Antibody Fv substitutions against a bacterial HTH cro/C1-type domain-containing protein

Target, the HTH cro/C1-type domain-containing protein (residues unprefixed): MENLKYNKIKVALAERDLSNKWLANKLGKTEMTVSRWVSNKCQPTIETLYKIAFVLEMEAKDLLSPIETLSNNKY

Starting Fv (H: for heavy, L: for light, each numbered sequentially): VH: EVQLVQSGAEVKKPGASVKVSCKASGYTFTGYRIYWVRQAPGQGLEWIGEIYPRNGETNFNEKFKSRATLTVDTSTSTAYLELSSLRSEDTAVYYCARGPDFRYWGQGTLVTVSS VL: DIQMTQSPSSLSASVGDRVTITCKASQNININLAWFQQKPGKAPKGLIRSADELMSGVPSRFSGSGSGTDFTLTISSLQPEDFATYYCQQDRSKPYTFGQGTKVEIK

Co-folded model of the target and the binder:
């Protein structure tokens, strides 16, 4: 089963032409951790999501996928 | 395509103020900070400060904090740097650039301060 | 503030030469280091970020290395269009600071 795209970190990095390495370094995290967030295999905590947004100089809410874009809400 | 287009060259006397504009296009203006950097003739680059157009939040290099004002007009997608109490050592090319890195730069605005 | 010191201040080289420029930070910046190229009358152009990541559209003859306080930009085979001034820049903390520049001139 494909991972649902709850976060838009991959899109945010791509729009800025920034790498997982760049983000990991800015946050003091491993590239593996960032890669898992980028692929939506796991999610950052809400607190960490705000740190990501701060480093990317954007709004934290814009790192979340709109609910309507998550096809077939599997709840 | 992302573009930052700055206002034209300025000649000022010591003690005056100057206001440099930076008009952005090709992206969501409120989504990215604008940095200001200057370069005196034959010298290196010096970061002045930044502004976040979404909320007007600013951060300054302490060297400029008392004399620099950063503003935005979101309706025209334009950022402004105003530098007051000009001295001859403020003669430089002033650049705007988009954060969070320096991937996109304006073309620069030469400000000359001479008596 | 983090001070960035480049060496040499200038160098003369011929087309085809290997060129190395160094940059030293006054404190540990991990890999928060970028390199810029600037030609007369133009804005700086980004070459490398995160110490060793080549930016899009930059020729592969440019490379970067280092971490902590000591960093190197290498041009493996200098081309006519590479005669310019090069700056390092730290993005560890604000205010962001630049090296004083290294001018690469044709011999």

All structures and changes in binding described here are computer predictions, not measurements.

1. The variant combining H:G31F, H:Y52R, L:E53N and L:K94L ranks far lower than the starting design. Originally, H:Y52 hydrogen-bonds to target E59, L:E53 hydrogen-bonds to S19, L:K94 forms a salt bridge with E57, and H:G31 sits at the edge of the interface. The variant cannot be placed reliably on the target. Disturbing several polar contacts is a plausible cause, but no one substitution can be blamed.

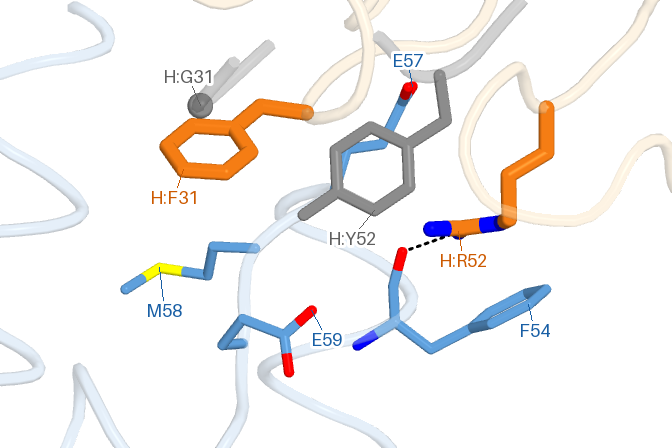
H:G31F and H:Y52R near target E57, M58 and E59, with old side chains gray, new ones orange and target residues blue. Only one of the repeated predictions is pictured each time, with dashes for its possible hydrogen bonds; the discussion ignores those that don't recur across predictions.

2. With H:Y35H and L:E53L, the design ranks lower. H:Y35 in CDR-H1 normally lies against target E57 and hydrogen-bonds to it. The shorter histidine may not reach, and leucine cannot keep the bond from L:E53 to S19. The binding geometry is uncertain, so these are only inferences.

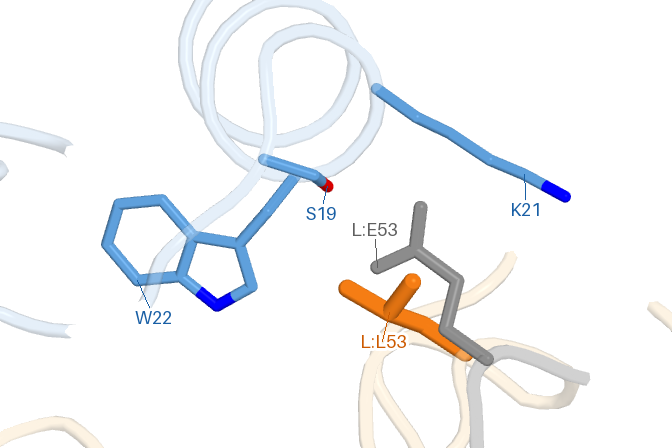
L:E53L, overlaid on the earlier design's pose, with target S19, K21 and W22.

3. L:E53L alone also ranks lower, again without a dependable placement. This CDR-L2 substitution is therefore enough to hurt by itself. The likely reason is that a polar patch, with the S19 hydroxyl and the positive K21 nearby, suits a carboxylate better than a hydrocarbon.

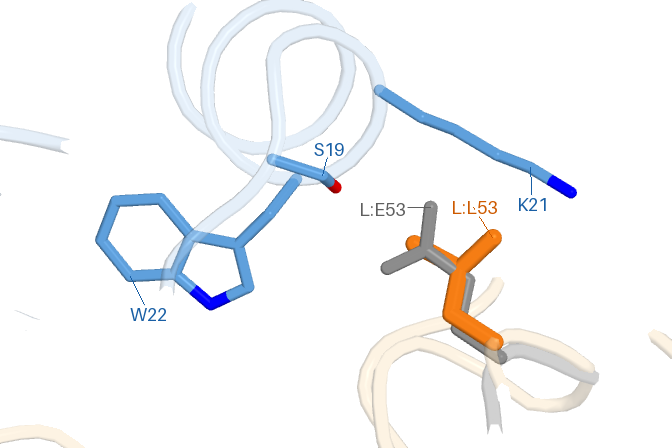
L:E53L beside target S19, K21 and W22.

4. H:Y35V, H:G99L, L:S56K and L:Y96P together leave the ranking about level, so the starting design remains the incumbent. Target E57 loses its hydrogen bond from H:Y35 and its salt bridge with L:K94, but gains a salt bridge with H:R33. H:L99 only grazes E57, L:P96 makes no lasting contact, and L:K56 rests against D17 where serine had a hydrogen bond. H:P100 trades R16 for W22. Gains and losses may cancel, and H:Y35 appears replaceable in this setting.

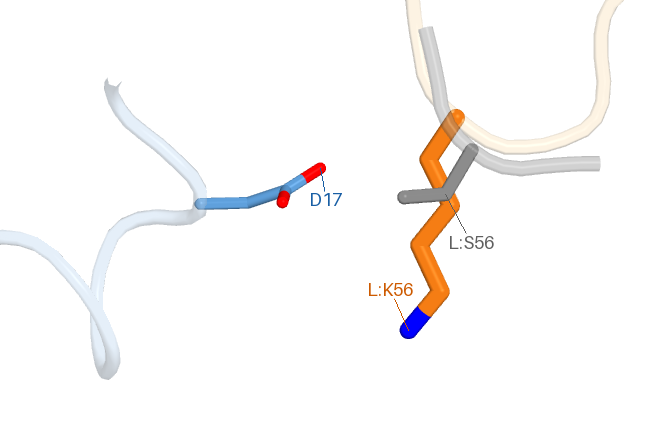
L:S56K next to target D17.

5. A variant carrying H:Y32I, H:G99L, L:E53V and L:D91Y ranks far lower and has no trustworthy modelled complex. It gives up the aromatic ring lying against target R16, the glutamate bonded to S19 and the aspartate paired with K26. H:G99L was tolerated in variant 4, whereas a hydrophobic residue at L:53 already hurt in variant 3. That makes L:E53V a suspect, though the others may contribute.

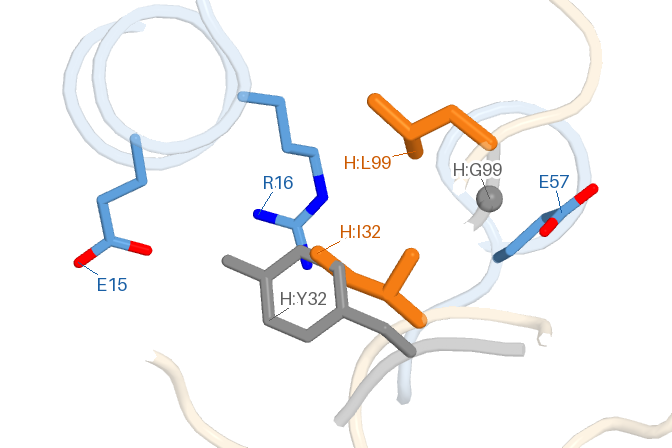
H:Y32I and H:G99L, overlaid on the earlier design's pose, with target E15, R16 and E57.

6. H:R33K ranks higher and becomes the incumbent. Both arginine and lysine at this CDR-H1 position lie against target E57, keeping a positive charge near the acid. The slimmer lysine may fit more easily, but the unchanged contacts do not explain the gain.

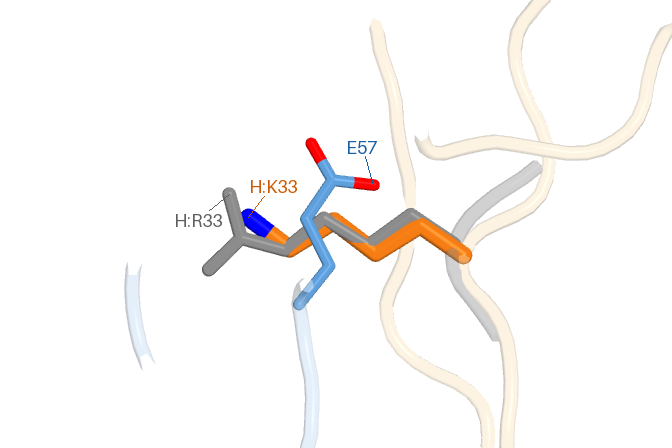
H:R33K beside target E57.

7. H:D101F lifts the design to a higher rank and is carried forward. The CDR-H3 aspartate hardly reaches target L18, while phenylalanine settles against it, and a nonpolar ring is a more natural neighbor for leucine than a charge is. Elsewhere, H:R98 gains a hydrogen bond to the E15 backbone, L:D91 gains one to W22, and L:S50 meets K21. The bonds from L:N32 to N25 and L:S56 to D17 disappear, as does the close packing of H:R103 on D17. The benefit may thus come partly from a resettled interface.

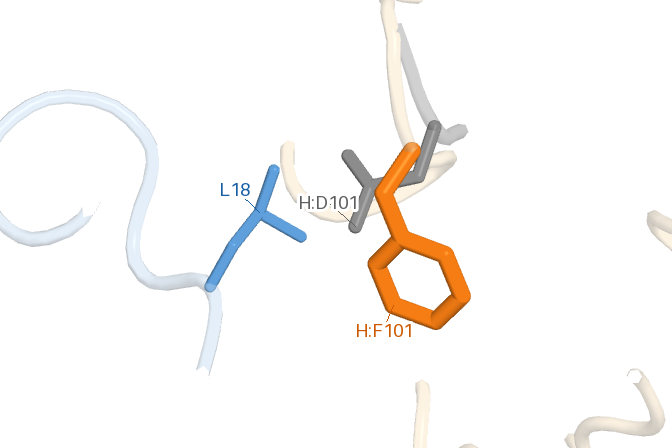
H:D101F next to target L18.

8. Removing a CDR-H2 side chain with H:Y52G gives a lower rank. In the incumbent, the tyrosine only brushes target E57, M58 and E59, and glycine loses even that. W22 also loses H:P100 and L:D91 as partners. New polar contacts from L:N32 to N25 and K26, and from L:D91 to K26, do not compensate. The ring may help seat the Fv, or glycine may loosen the loop.

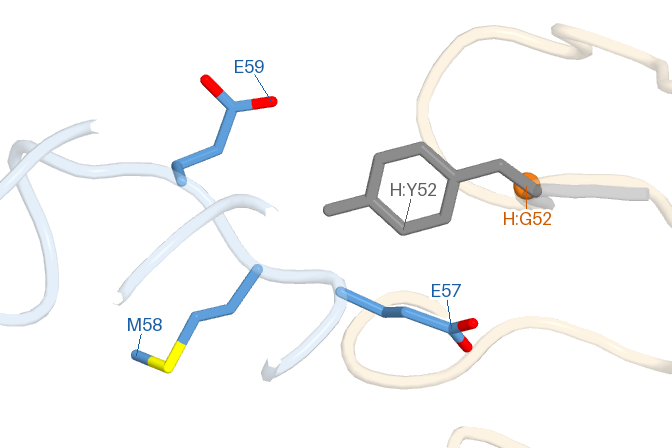
H:Y52G near target E57, M58 and E59.

9. The combination H:F101Y, L:N32E, L:D52W and L:S56G ranks far lower. Some contacts look attractive: H:Y101 keeps target L18 and adds hydrogen bonds to the R16 and D17 backbone, while L:E32 and L:D91 form salt bridges with K26. However, L:W52 merely leans on K21, where aspartate had paired with its charge, and L:G56 scarcely meets D17. W22 again loses H:P100 and L:D91, and K21 loses L:S50. The losses at K21 and W22 may outweigh the added polar bonds.

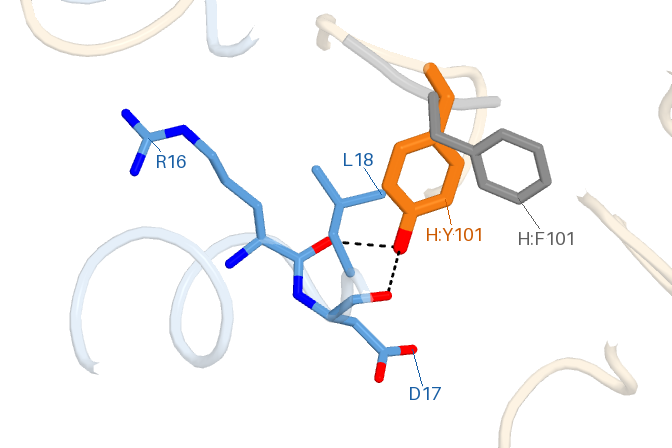
H:F101Y with target R16, D17 and L18.

10. Far lower is also where H:R54N, H:R98T, H:P100L and H:F101L rank together, with no convincing placement. In the incumbent, H:R54 forms salt bridges with target E59 and D62, H:R98 bonds to the E15 backbone, and H:F101 covers L18. H:P100 nestles among R16, W22, L56 and E57. Replacing the rigid proline and its neighbors could reshape CDR-H3, though the individual effects cannot be separated.

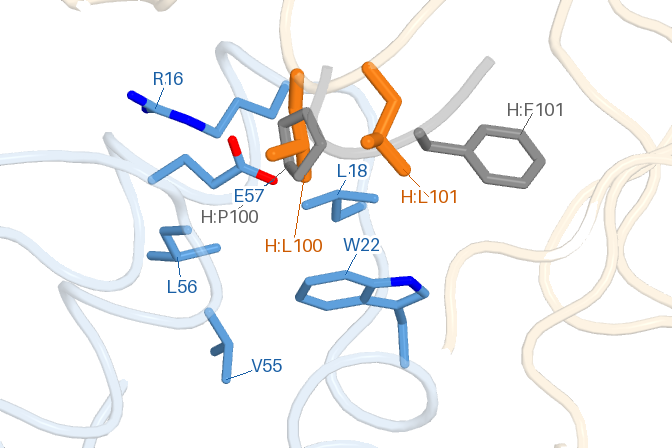
H:P100L and H:F101L with target R16, L18, W22, V55, L56 and E57.

11. H:G31R, H:Y32F, H:R98H and L:D91E produce a variant that ranks lower. H:R31 gains a salt bridge with target E15 but brings its positive charge close to R16, against which H:F32 still lies. H:H98 drops the E15 backbone bond, which H:R103 takes up while losing its D17 salt bridge. L:E91 keeps its backbone bond to K26 but loses the bond to W22. H:P100 leaves W22 and L56, although H:F101 reaches W22. Charge repulsion and a displaced CDR-H3 are both plausible costs.

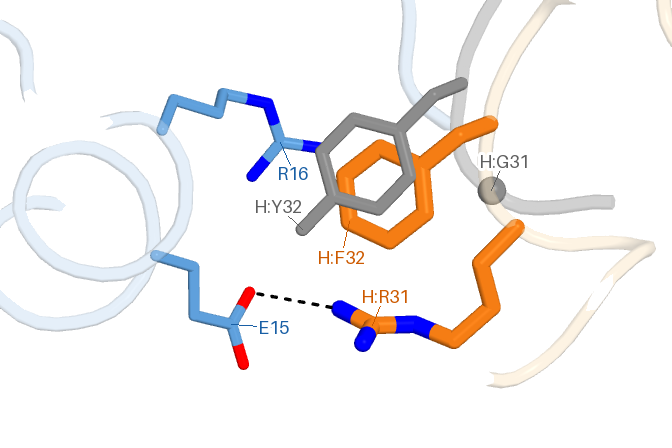
H:G31R and H:Y32F near target E15 and R16.

12. Pairing H:R54K with L:N32S ranks higher, and both enter the incumbent. Lysine in CDR-H2 keeps the salt bridge with target D62 and still lies along E59, though without that ion pair, and it remains near the like-charged K61. In CDR-L1, serine hydrogen-bonds to N25, which asparagine had only skimmed. That bond could account for the gain, but neither substitution is tested alone.

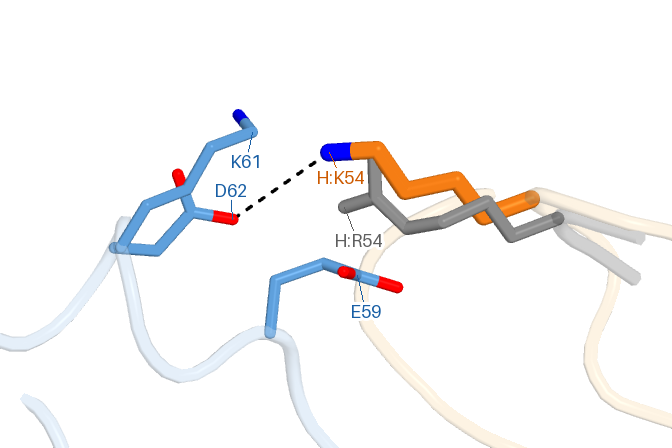
H:R54K among target E59, K61 and D62.

13. The single substitution L:Y96E ranks lower. The CDR-L3 tyrosine lightly touches target K26 and E57, while glutamate holds no contact, and L:R49 picking up L18 does not make up for it. An extra negative charge near E57 may be unwelcome, which would fit the lack of a net penalty in variant 4, where this position held an uncharged proline.

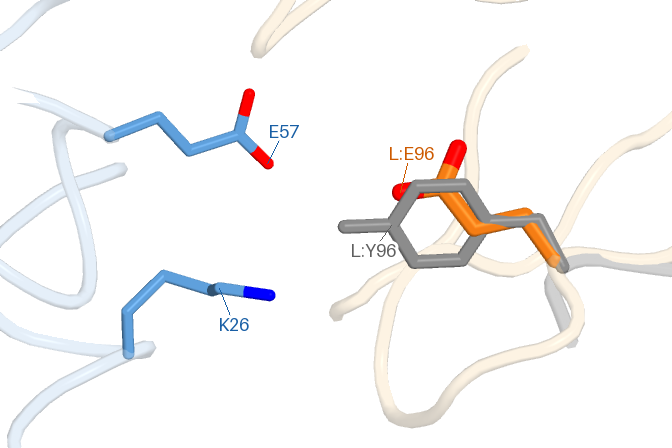
L:Y96E with target K26 and E57.

14. With H:K54Y, H:E57N, H:Y104H and L:M55L, the design ranks higher, and this set becomes the incumbent. H:Y54 lies against target E59, giving up the D62 salt bridge but ending the like-charge encounter with K61. The other substituted positions have no persistent target contact before or after. H:Y52 now rests on M58 and hydrogen-bonds to the E59 backbone, and L:R49 meets L18. A neutral ring may suit this patch of mixed charge, but indirect effects of the other substitutions could matter as much.

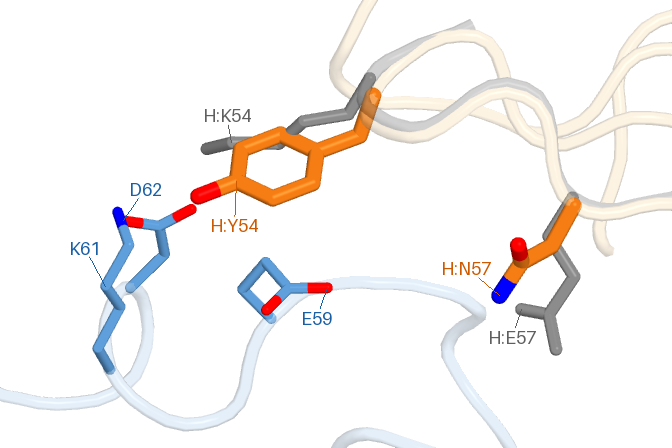
H:K54Y and H:E57N near target E59, K61 and D62.

15. The variant with H:Y52F, L:I31V, L:S50R and L:D91Y ranks far lower, and its position on the target is unresolved. Phenylalanine lacks the hydroxyl that H:Y52 offers E59, and valine shortens a side chain lying against K21 and N25. Arginine puts a positive charge where L:S50 touched K21, while tyrosine replaces the aspartate bonded to W22. Any of these could contribute.

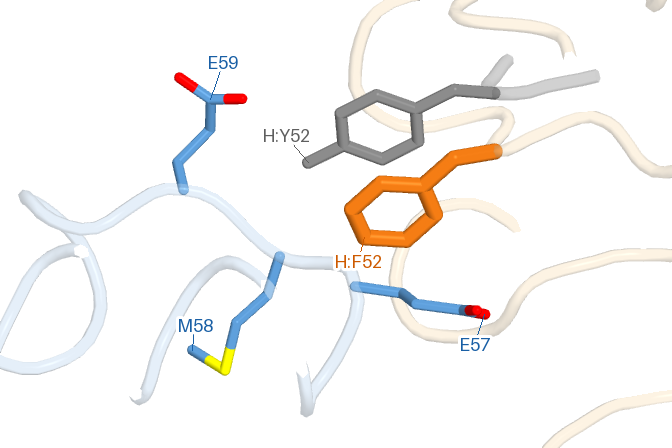
H:Y52F, overlaid on the earlier design's pose, with target E57, M58 and E59.

The best design overall is variant 14, which carries H:R33K, H:R54Y, H:E57N, H:D101F, H:Y104H, L:N32S and L:M55L. It ranks far higher than the start, and its interface is predicted with confidence.

Final sequence: VH: EVQLVQSGAEVKKPGASVKVSCKASGYTFTGYKIYWVRQAPGQGLEWIGEIYPYNGNTNFNEKFKSRATLTVDTSTSTAYLELSSLRSEDTAVYYCARGPFFRHWGQGTLVTVSS VL: DIQMTQSPSSLSASVGDRVTITCKASQNINISLAWFQQKPGKAPKGLIRSADELLSGVPSRFSGSGSGTDFTLTISSLQPEDFATYYCQQDRSKPYTFGQGTKVEIK

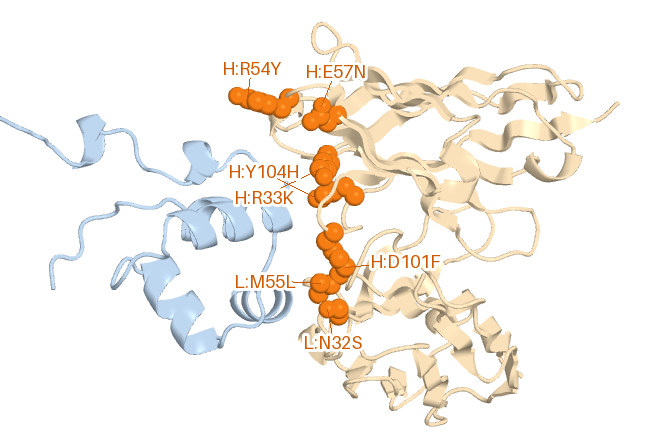
The final complex, with the target pale blue, the binder pale orange and side chains that differ from the start as orange spheres.

Along the target's helical K21, W22, N25 and K26 face, the predictions favor acidic and small light-chain side chains: L:D52 for K21, L:E53 for neighboring S19, L:D91 for W22 and L:S32 for N25, with L:I31 adding nonpolar contact. The D17 loop takes arginines, H:R103 and L:R49.

In the middle, they favor H:P100 against R16, W22, L56 and E57, with an aromatic H:32 beside R16. Phenylalanine is preferred to aspartate at H:101, although its L18 contact is not evident in the final model. Around the target's E57 to E59 loop, the favored arrangement has lysines at H:33 and L:94 and tyrosines at H:35, H:52 and H:54.

The clearest things to avoid, each tested alone, are leucine at L:53, glycine at H:52 and glutamate at L:96. Combined substitutions also argue, less firmly, against a positive charge at H:31 or L:50, bulky aromatics in place of L:D52 or L:D91, and trading the W22 contacts for extra salt bridges.